Reading a designed interface, one candidate at a time

The target is the CENP-V/GFA domain-containing protein from Alphaproteobacteria, and the binder is a minibinder of 93 residues. Every structure here is modelled, and every verdict on binding is a prediction drawn from a modelled interface, not a measurement.

Target sequence: MKITGQCHCGHVTYEAEIDPERITICHCTDCQRLTGSPYRVTVRASPGGIRLTGNAPKVYLKTGTSGKKRLQYFCPECGSPLFTSGEDTENAPWGIRWGSIDQRREFAPKRQIWCRSAAPWAAKAFEGLPGNDTND

Starting design: NFLTPEQQQRLMNLFEDDEDDYIELEHIFEYAEAHAGTPEGREALRRLEELLDRAEREARRRPGESDEEHRRRAREAARRFMRQAEEVLRRLQ

This is the structural model for those sequences.
């Protein structure tokens, strides 16, 4: 599925190819801090499937528990989060922030993960969504 | 398509509260499964399962171990597993 997206201020704009069946809610505490929200909603993009059409985002290099680094992309002007990727940008998986996608209302999350870290009031909104039992 | 719920749980159990580590491992397993129609892909899957089993054994809490000692050792097991899984992917690509 082809989509377009942008940060809040429009400084960063992009096109991408996504799989609308690969949309995840993550409740982990890193996601909470990185977004300032109770969870992060990520849409998987194909390798090489994201093309900038505006200015470049800024990158925060996050080191995971594994020691592996994943790049966290955001607008330097307005701070809107946009993407994540591995260091090997050609082969690593890319994630797109659902909120940056122009077509975001046309599709919905298909699973949730790290439910054990969810804020109790946030978890209630997603009762019945598959995946909750894999984290407890 | 996503990994099975059991596969997802096993990968999440190895890593603290970290979507990014999980997504990297999920990709590796999915790539190998996508190639399961070849001998190389089947061998990669076999090797990944062997490595995961080993990491799970290494991450188990030991008698008399403090929470902090356990957390450090489990983190080391998870780091080793990630490097080994990446090598399996690299050879398959």
């Amino acid at each position: 599925m082809k989509i377009t997206g942008q940060c809040h201020c429009g400084h960063v704009t992009y096109e991408a190819e996504i799989d609308p069946e690969r949309i995840t809610i993550c409740h982990c505490t890193d996601c909470q801090r990185l977004t300032g929200s109770p969870y992060r909603v990520t849409v998987r993009a194909s390798p090489g499937g994201i093309r900038l059409t505006g200015n470049a985002p800024k990158v925060y290099l996050k080191t995971g528990t594994s020691g592996k680094k994943r790049l966290q992309y955001f607008c330097p002007e307005c701070g809107s989060p946009l993407f994540t990727s591995g260091e090997d940008t050609e082969n690593a998986p890319w994630g797109i922030r659902w909120g940056s996608i122009d077509q975001r209302r046309e599709f919905a999350p298909k699973r949730q993960i790290w439910c054990r870290s969810a804020a109790p009031w946030a978890a209630k909104a997603f009762e019945g969504l598959p995946g909750n039992d894999t984290n407890d | 398509n996503f990994l099975t719920p059991e596969q997802q749980q096993r990968l999440m159990n190895l890593f603290e509260d970290d979507e990014d580590d999980y997504i990297e491992l999920e990709h590796i397993f999915e790539y190998a499964e996508a190639h399961a129609g070849t001998p190389e892909g089947r061998e990669a899957l076999r090797r990944l399962e062997e490595l995961l089993d080993r990491a799970e054994r290494e991450a188990r809490r030991r008698p008399g171990e403090s929470d902090e000692e356990h957390r450090r050792r489990a983190r080391e097991a998870a780091r080793r597993f990630m490097r080994q899984a990446e090598e399996v992917l690299r050879r398959l690509q």

In the starting model, the binder's second helix lies across a basic patch of the target. Its acids Glu19, Asp20, Glu24, Glu26 and Glu30 pair with the target's Arg22, Arg40, Arg44, Lys62, Arg70 and Arg111. Just before it, a loop from Phe15 to Asp18 reaches the target's Cys28, Thr29, Thr65 and Ser66. The first helix touches Ile113 and Trp114, and the fourth sits by Thr65, Ser66 and Lys68. This design is the first template. Each candidate edits the current template, and only a candidate predicted to bind better replaces it.

Q: Does Phe2Lys/Glu16Ser/Asp18Asn/Asp21Met sacrifice binding strength?

A: Yes, a great deal of it is predicted to go, so the template stays. In the template, Phe2 packs against the target's Arg22 and Arg111, loop residue Asp18 pairs with Lys62, and Asp21 hydrogen-bonds around Thr65 and Ser66. Glu16 makes only slight contact. The candidate has no reliable modelled placement, so its new contacts are unknown. Losing two acids and adding a lysine probably suits a basic surface poorly.

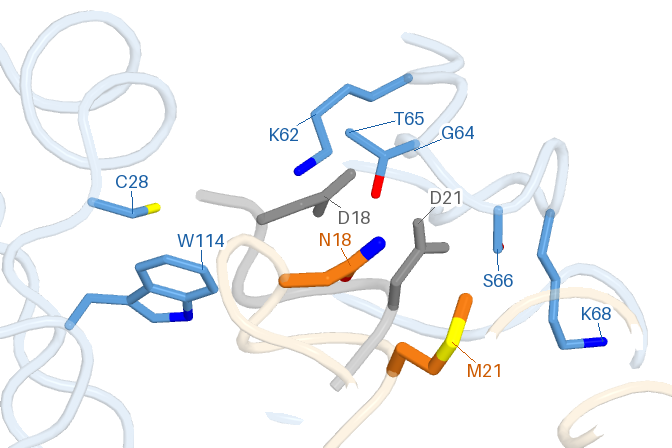
Asp18Asn and Asp21Met near the target's Cys28, Lys62, Gly64, Thr65, Ser66, Lys68 and Trp114, with old side chains gray, new ones orange and target residues blue. Here and below, any dashes link polar atoms that lie close in one sampled model; the description keeps to bonds found in a majority of the models.

Q: How should the Asp18Pro/Ile23Leu/Glu30Phe/Met82Ser variant be ranked against the template in binding the target?

A: Far below it, by prediction, and nothing is carried forward. Asp18 pairs with the target's Lys62, and Glu30, further along the second helix, with Arg22 and Arg44. Proline and phenylalanine have no charge to offer these partners, a likely handicap. Ile23 packs on Pro93, and Met82, on the fourth helix, on Ser66 and Lys68. The model cannot settle where this candidate sits, so the four effects stay entangled.

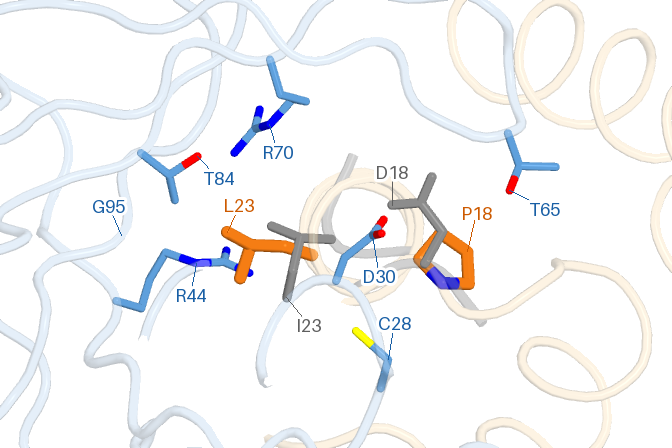
Asp18Pro and Ile23Leu near the target's Cys28, Asp30, Arg44, Thr65, Arg70, Thr84 and Gly95.

Q: Is Phe2Met/Glu16Val/Glu24Lys/Glu26Lys tolerated without loss of affinity?

A: No, a large loss of affinity is predicted, and the template is unchanged. On the second helix, Glu24 pairs with the target's Arg70, and Glu26 with Arg22, Arg44 and Arg111. Lysine at both positions would set positive charge against positive charge, which plausibly explains much of the fall. Phe2 also gives up its aromatic ring beside Arg22 and Arg111, while Glu16 had little contact to lose. No dependable pose shows what replaces these contacts.

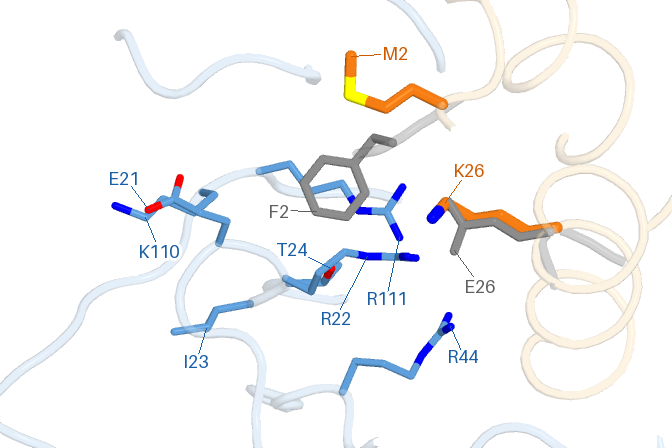
Phe2Met and Glu26Lys, with the variant laid onto the earlier design's pose, near the target's Glu21, Arg22, Ile23, Thr24, Arg44, Lys110 and Arg111.

Q: Does Glu26Arg/His27Asn/Arg75Ile/Arg79Asp sacrifice binding strength?

A: Yes, the predicted sacrifice is large, and the template stands. Glu26 again loses its acid, this time to an arginine facing the target's Arg22, Arg44 and Arg111, so repulsion is a likely contributor. Nearby, His27 hydrogen-bonds to the backbone of Asn91 and packs on Pro93. On the fourth helix, Arg75 lies on Thr65, and Arg79 hydrogen-bonds to that residue's backbone. The candidate's own contacts cannot be read with any trust.

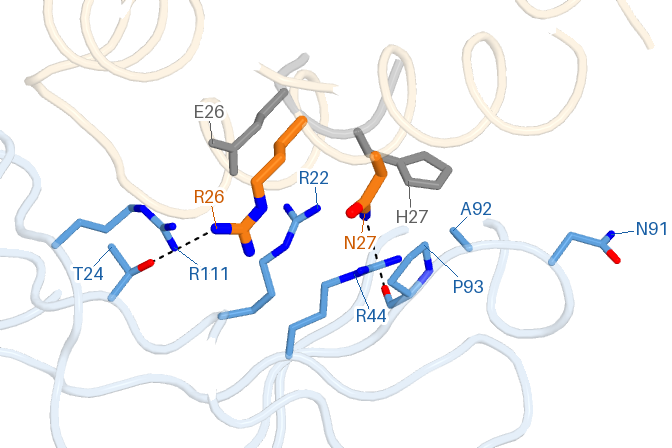
Glu26Arg and His27Asn near the target's Arg22, Thr24, Arg44, Asn91, Ala92, Pro93 and Arg111.

Q: How should the Glu16Met/Asp17Glu/Glu26Arg/Glu30Lys variant be ranked against the template in binding the target?

A: Far below the template, the prediction says, so none of it is kept. Here the new contacts are visible. Arg26 and Lys30 both end up near the target's Arg22, where the old glutamates formed salt bridges; like charges probably weaken this region. Glu17 keeps hydrogen bonds to Thr29's backbone and Ser117 and gains a salt bridge with Arg116, but no longer packs on Cys28. Met16 still only grazes Thr65. Phe2 and Gln8 also lose contacts with Arg111.

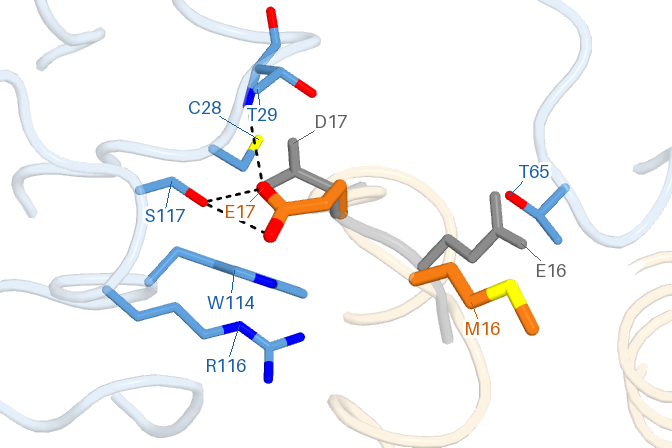
Asp17Glu and Glu16Met near the target's Cys28, Thr29, Thr65, Trp114, Arg116 and Ser117.

Q: Is Phe15Glu/Glu19Met/Tyr22Lys/Glu26Leu tolerated without loss of affinity?

A: No, affinity is predicted to fall steeply, and the template remains. Glu19, at the start of the second helix, pairs with the target's Arg40 and packs on Cys26 and Cys31. Tyr22 hydrogen-bonds to Arg111 and packs on Ile113, Glu26 pairs with three arginines, and Phe15 packs on Ser66. Two acids on the basic patch become uncharged, a plausible cost. Without a trustworthy pose, the damage cannot be divided among the edits.

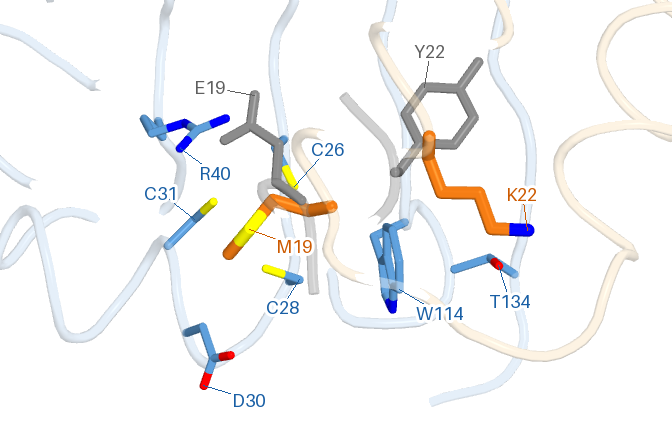
Glu19Met and Tyr22Lys near the target's Cys26, Cys28, Asp30, Cys31, Arg40, Trp114 and Thr134.

Q: Does Gln9Glu/Met12Ala/Glu24Ala/His27Asn sacrifice binding strength?

A: Yes, some strength is predicted to be lost, though the drop is less severe than a collapse; the template stays. On the first helix, Met12 packs on the target's Ile113 and Trp114, whereas Ala12 only brushes Asn132, likely because its side chain is so small. Ala24 drops the salt bridge with Arg70, although Asp21 now forms one. Asn27 keeps Pro93 but loses the bond to Asn91's backbone. Glu9 leaves Thr134 for Asn132.

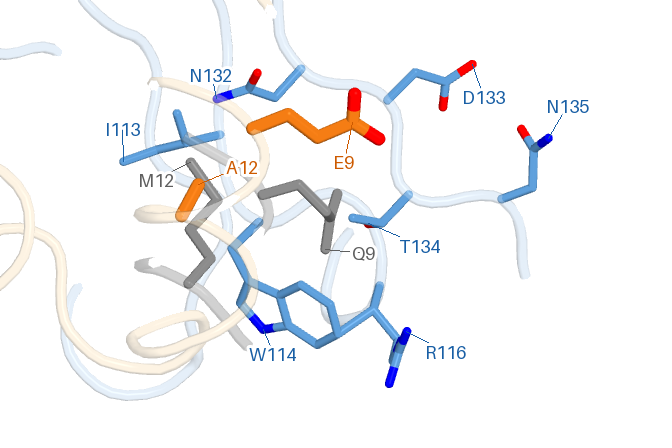
Gln9Glu and Met12Ala near the target's Ile113, Trp114, Arg116, Asn132, Asp133, Thr134 and Asn135.

Q: How should the Asp17Gln/Ile23Phe/Glu24Asp/His27Tyr variant be ranked against the template in binding the target?

A: Above it, by prediction, so all four edits enter the template. Gln17 keeps the hydrogen bonds to the target's Thr29 and Ser117. Phe23 moves from Pro93 to Thr24 and Thr42, where its larger ring may offer more surface. Asp24 keeps the salt bridge with Arg70 but lets go of Lys68 and Pro93, and Tyr27 stays on Pro93. The gain belongs to the set, since no edit is tested alone.

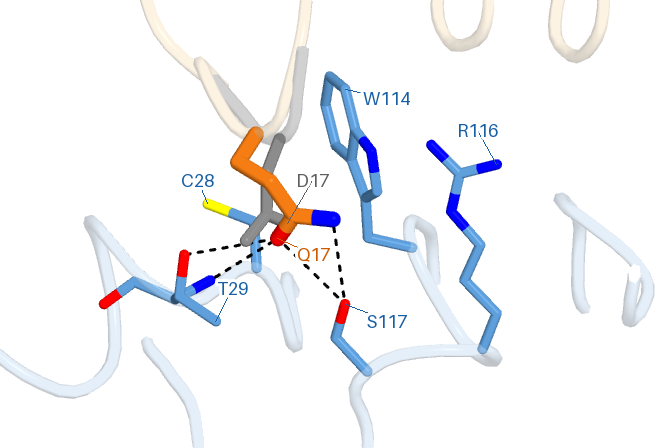
Asp17Gln near the target's Cys28, Thr29, Trp114, Arg116 and Ser117.

Q: Is Asp21Trp/Glu26Arg/Tyr27Phe/Arg75His tolerated without loss of affinity?

A: No, a heavy loss is predicted, and the template keeps its residues. Asp21 now pairs with the target's Arg70 as well as hydrogen-bonding around Thr65 and Ser66; tryptophan is bulky and uncharged, so it probably cannot stand in. Glu26 pairs with Arg44 and Arg111, partners that arginine would repel. Tyr27 packs on Pro93, and Arg75 has only a faint contact with Thr65. The candidate's placement is too uncertain to show more.

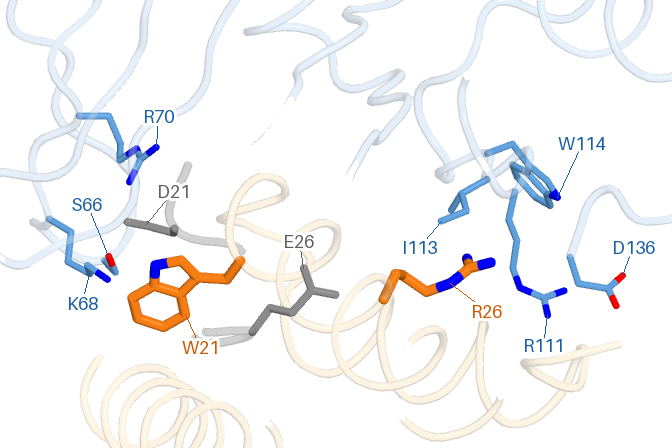
Asp21Trp and Glu26Arg near the target's Ser66, Lys68, Arg70, Arg111, Ile113, Trp114 and Asp136.

Q: Does Met12Glu/Gln17Asp/Phe23Ile/Tyr27His sacrifice binding strength?

A: Yes, a plain loss is predicted, and the template is kept. Three edits restore starting residues. Ile23 returns to the target's Pro93, leaving Thr24 and Thr42; His27 still packs on Pro93, and Asp17 keeps its hydrogen bonds. Glu12 even gains hydrogen bonds to Asn132 and Trp114's backbone. Asp21 loses its salt bridge with Arg70, which may matter, but the contacts do not fully explain the result.

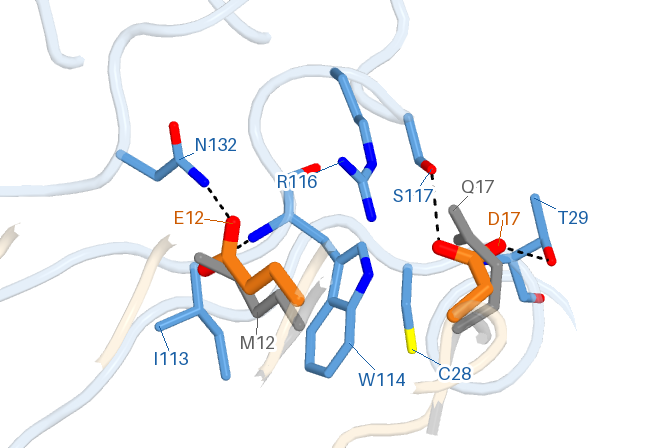
Gln17Asp and Met12Glu near the target's Cys28, Thr29, Ile113, Trp114, Arg116, Ser117 and Asn132.

Q: How should the Pro5Met/Asp20Asn/Asp21Glu/Arg79His variant be ranked against the template in binding the target?

A: Far below it, as predicted, with no change to the template. Asp20 pairs with the target's Arg40 and Lys62 and hydrogen-bonds to Gln72. Asparagine is similar in size but uncharged, so those salt bridges cannot survive. Glu21 keeps its charge on a longer side chain, in a spot where Asp21 meets Gly64, Thr65, Ser66 and Arg70. Pro5's backbone bonds to Asn132, and Arg79 to Thr65's backbone. What the candidate does instead is unresolved.

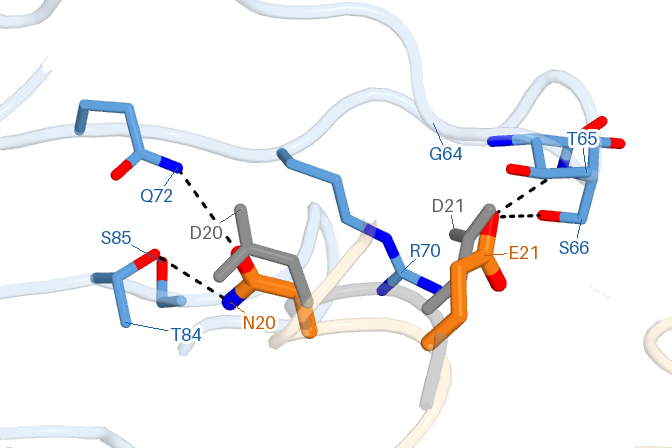
Asp21Glu and Asp20Asn near the target's Gly64, Thr65, Ser66, Arg70, Gln72, Thr84 and Ser85.

Q: Is Pro5Thr/Phe15Leu/Asp20Ser/Arg79Asn tolerated without loss of affinity?

A: No, a large drop in affinity is predicted, and the template holds. Ser20 still hydrogen-bonds to the target's Lys62 and packs on Arg70, but it loses the salt bridges with Arg40 and Lys62, probably a real cost. Leu15 shifts from Thr65 and Ser66 to Trp114. Asn79 keeps Arg79's contacts, and Thr5 barely meets Asn132. Asp21 also loses part of its hold on Thr65 and Ser66.

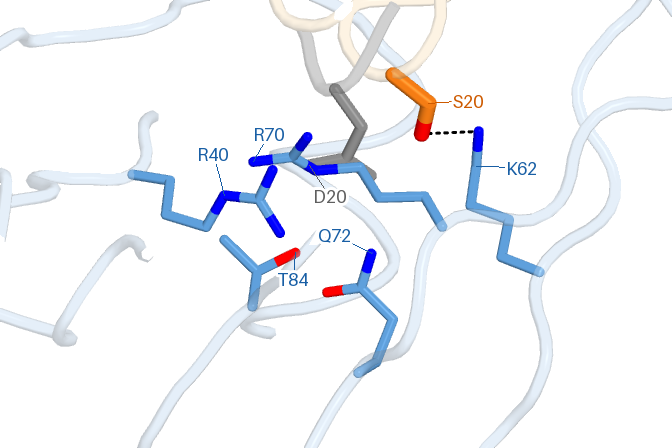
Asp20Ser near the target's Arg40, Lys62, Arg70, Gln72 and Thr84.

Q: Does Thr4Ser/Met12Gln/Glu16Asp/Leu89Trp sacrifice binding strength?

A: No, strength is predicted to improve, and all four edits join the template. Gln12 stays packed on the target's Ile113 and Trp114 and adds a hydrogen bond to Trp114's backbone, a use for its polar side chain that may help. Asp16 gains a salt bridge with Arg116, while the old backbone bond to Thr65 goes. Trp89, on the fourth helix, newly packs on Asn91. Position 4 has no lasting contact either way. The credit is shared.

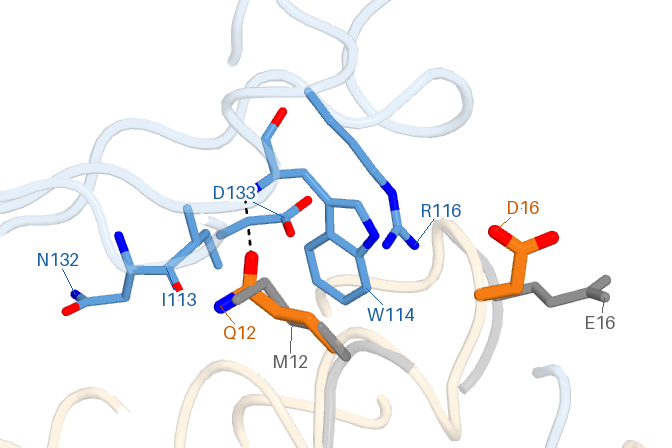
Met12Gln and Glu16Asp near the target's Ile113, Trp114, Arg116, Asn132 and Asp133.

Q: How should the Phe2Tyr/Asp21Asn/Tyr22Glu/Phe23Ser variant be ranked against the template in binding the target?

A: Far below the template, according to the prediction, so it is set aside. Phe2 packs on the target's Arg22, Lys110 and Arg111, and tyrosine retains the ring. The other edits change more: Asp21 loses its charge beside Arg70, Tyr22 loses the ring that packs on Ile113 and Trp114, and Phe23 becomes a small serine near Thr24 and Thr42. Lost aromatic surface is a likely factor, though no sound pose confirms it.

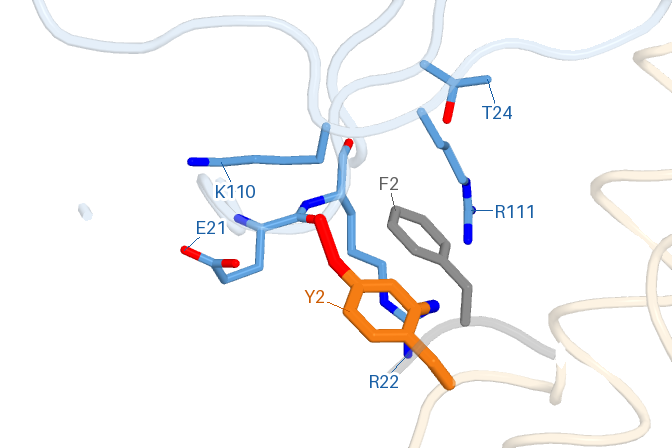
Phe2Tyr near the target's Glu21, Arg22, Thr24, Lys110 and Arg111.

Q: Is Asn13His/Asp18Thr/Tyr22Asn/Glu30Leu tolerated without loss of affinity?

A: No, affinity is predicted to suffer badly, and the template is untouched. Asp18 pairs with the target's Lys62 and Glu30 with Arg22 and Arg44; neither threonine nor leucine carries the charge to do so, which probably hurts. Tyr22 packs on Ile113 and Trp114 and hydrogen-bonds to Arg111, while Asn13 hydrogen-bonds to Arg116. The new arrangement cannot be modelled firmly, so the shares stay unknown.

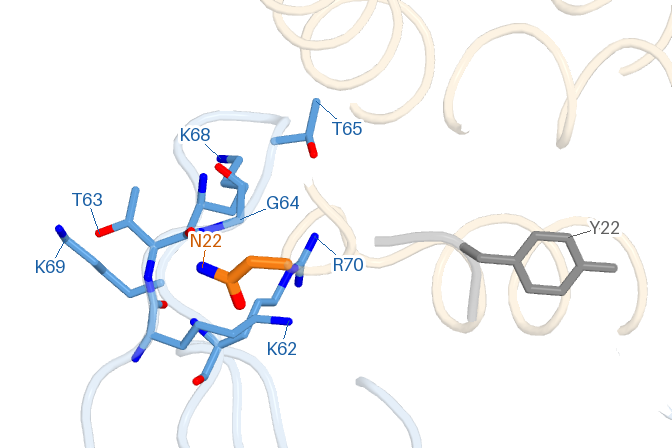
Tyr22Asn, with the variant laid onto the earlier design's pose, near the target's Lys62, Thr63, Gly64, Thr65, Lys68, Lys69 and Arg70.

Q: Does Pro5Gln/Asp21Glu/Asp24Trp/Gln93Tyr sacrifice binding strength?

A: Yes, severely, by prediction, and the template survives. The binder settles in a different pose. Glu21 pairs with the target's Arg22, Arg44 and Arg111 instead of holding Thr65, Ser66 and Arg70. Trp24 gives up the salt bridge with Arg70 and packs on Arg111 and Pro130, where Tyr93 also lands. Gln5 has no stable contact. The longer acid and bulky ring may favor this shift, but the edits cannot be separated.

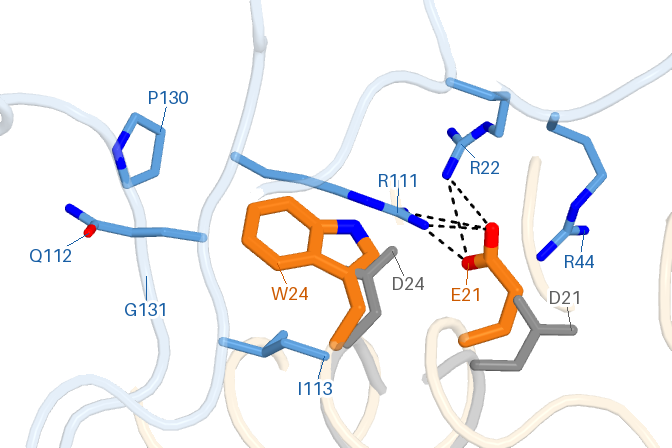
Asp21Glu and Asp24Trp, with the old binder laid onto the new pose, near the target's Arg22, Arg44, Arg111, Gln112, Ile113, Pro130 and Gly131.

The best design is therefore the template carrying Thr4Ser/Met12Gln/Glu16Asp/Asp17Gln/Ile23Phe/Glu24Asp/His27Tyr/Leu89Trp, predicted to bind far better than the start.

Final design: NFLSPEQQQRLQNLFDQDEDDYFDLEYIFEYAEAHAGTPEGREALRRLEELLDRAEREARRRPGESDEEHRRRAREAARRFMRQAEEVWRRLQ

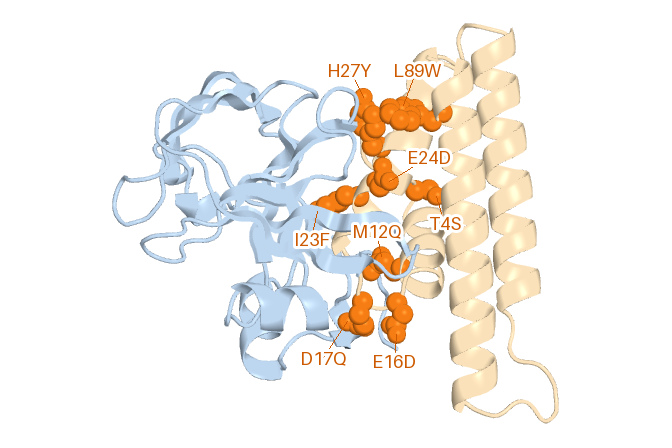
The whole final complex, with the target pale blue, the binder pale orange and the side chains that differ from the start shown as orange spheres.

What does this target want from a binder? The predictions favor an acidic second helix against its basic patch. Glu19, Asp20, Asp21, Asp24, Glu26 and Glu30 carry that role, with Asp18 in the loop before it. Every candidate that removes the acid at 18, 19, 20, 21, 26 or 30 is predicted to fall far, though always alongside other edits. Lysine or arginine at 26 or 30 looks especially unwise beside the target's arginines. Charge alone may not be enough at 21, since both candidates with glutamate there also fail. At 24, aspartate appears in an improved candidate, while alanine, lysine and tryptophan appear only in weaker ones.

Around the acids, the predictions favor aromatic side chains: Phe2 by Arg22 and Arg111, Tyr22 by Ile113 and Trp114, Phe23 by Thr24 and Thr42, and Tyr27 on Pro93. Polar side chains suit the edges, with Gln12 at Trp114, Asp16 at Arg116 and Gln17 at Thr29 and Ser117. Small or uncharged replacements that abandon these partners are best avoided. Because edits always arrive in groups, these are leanings to test one at a time, not settled rules.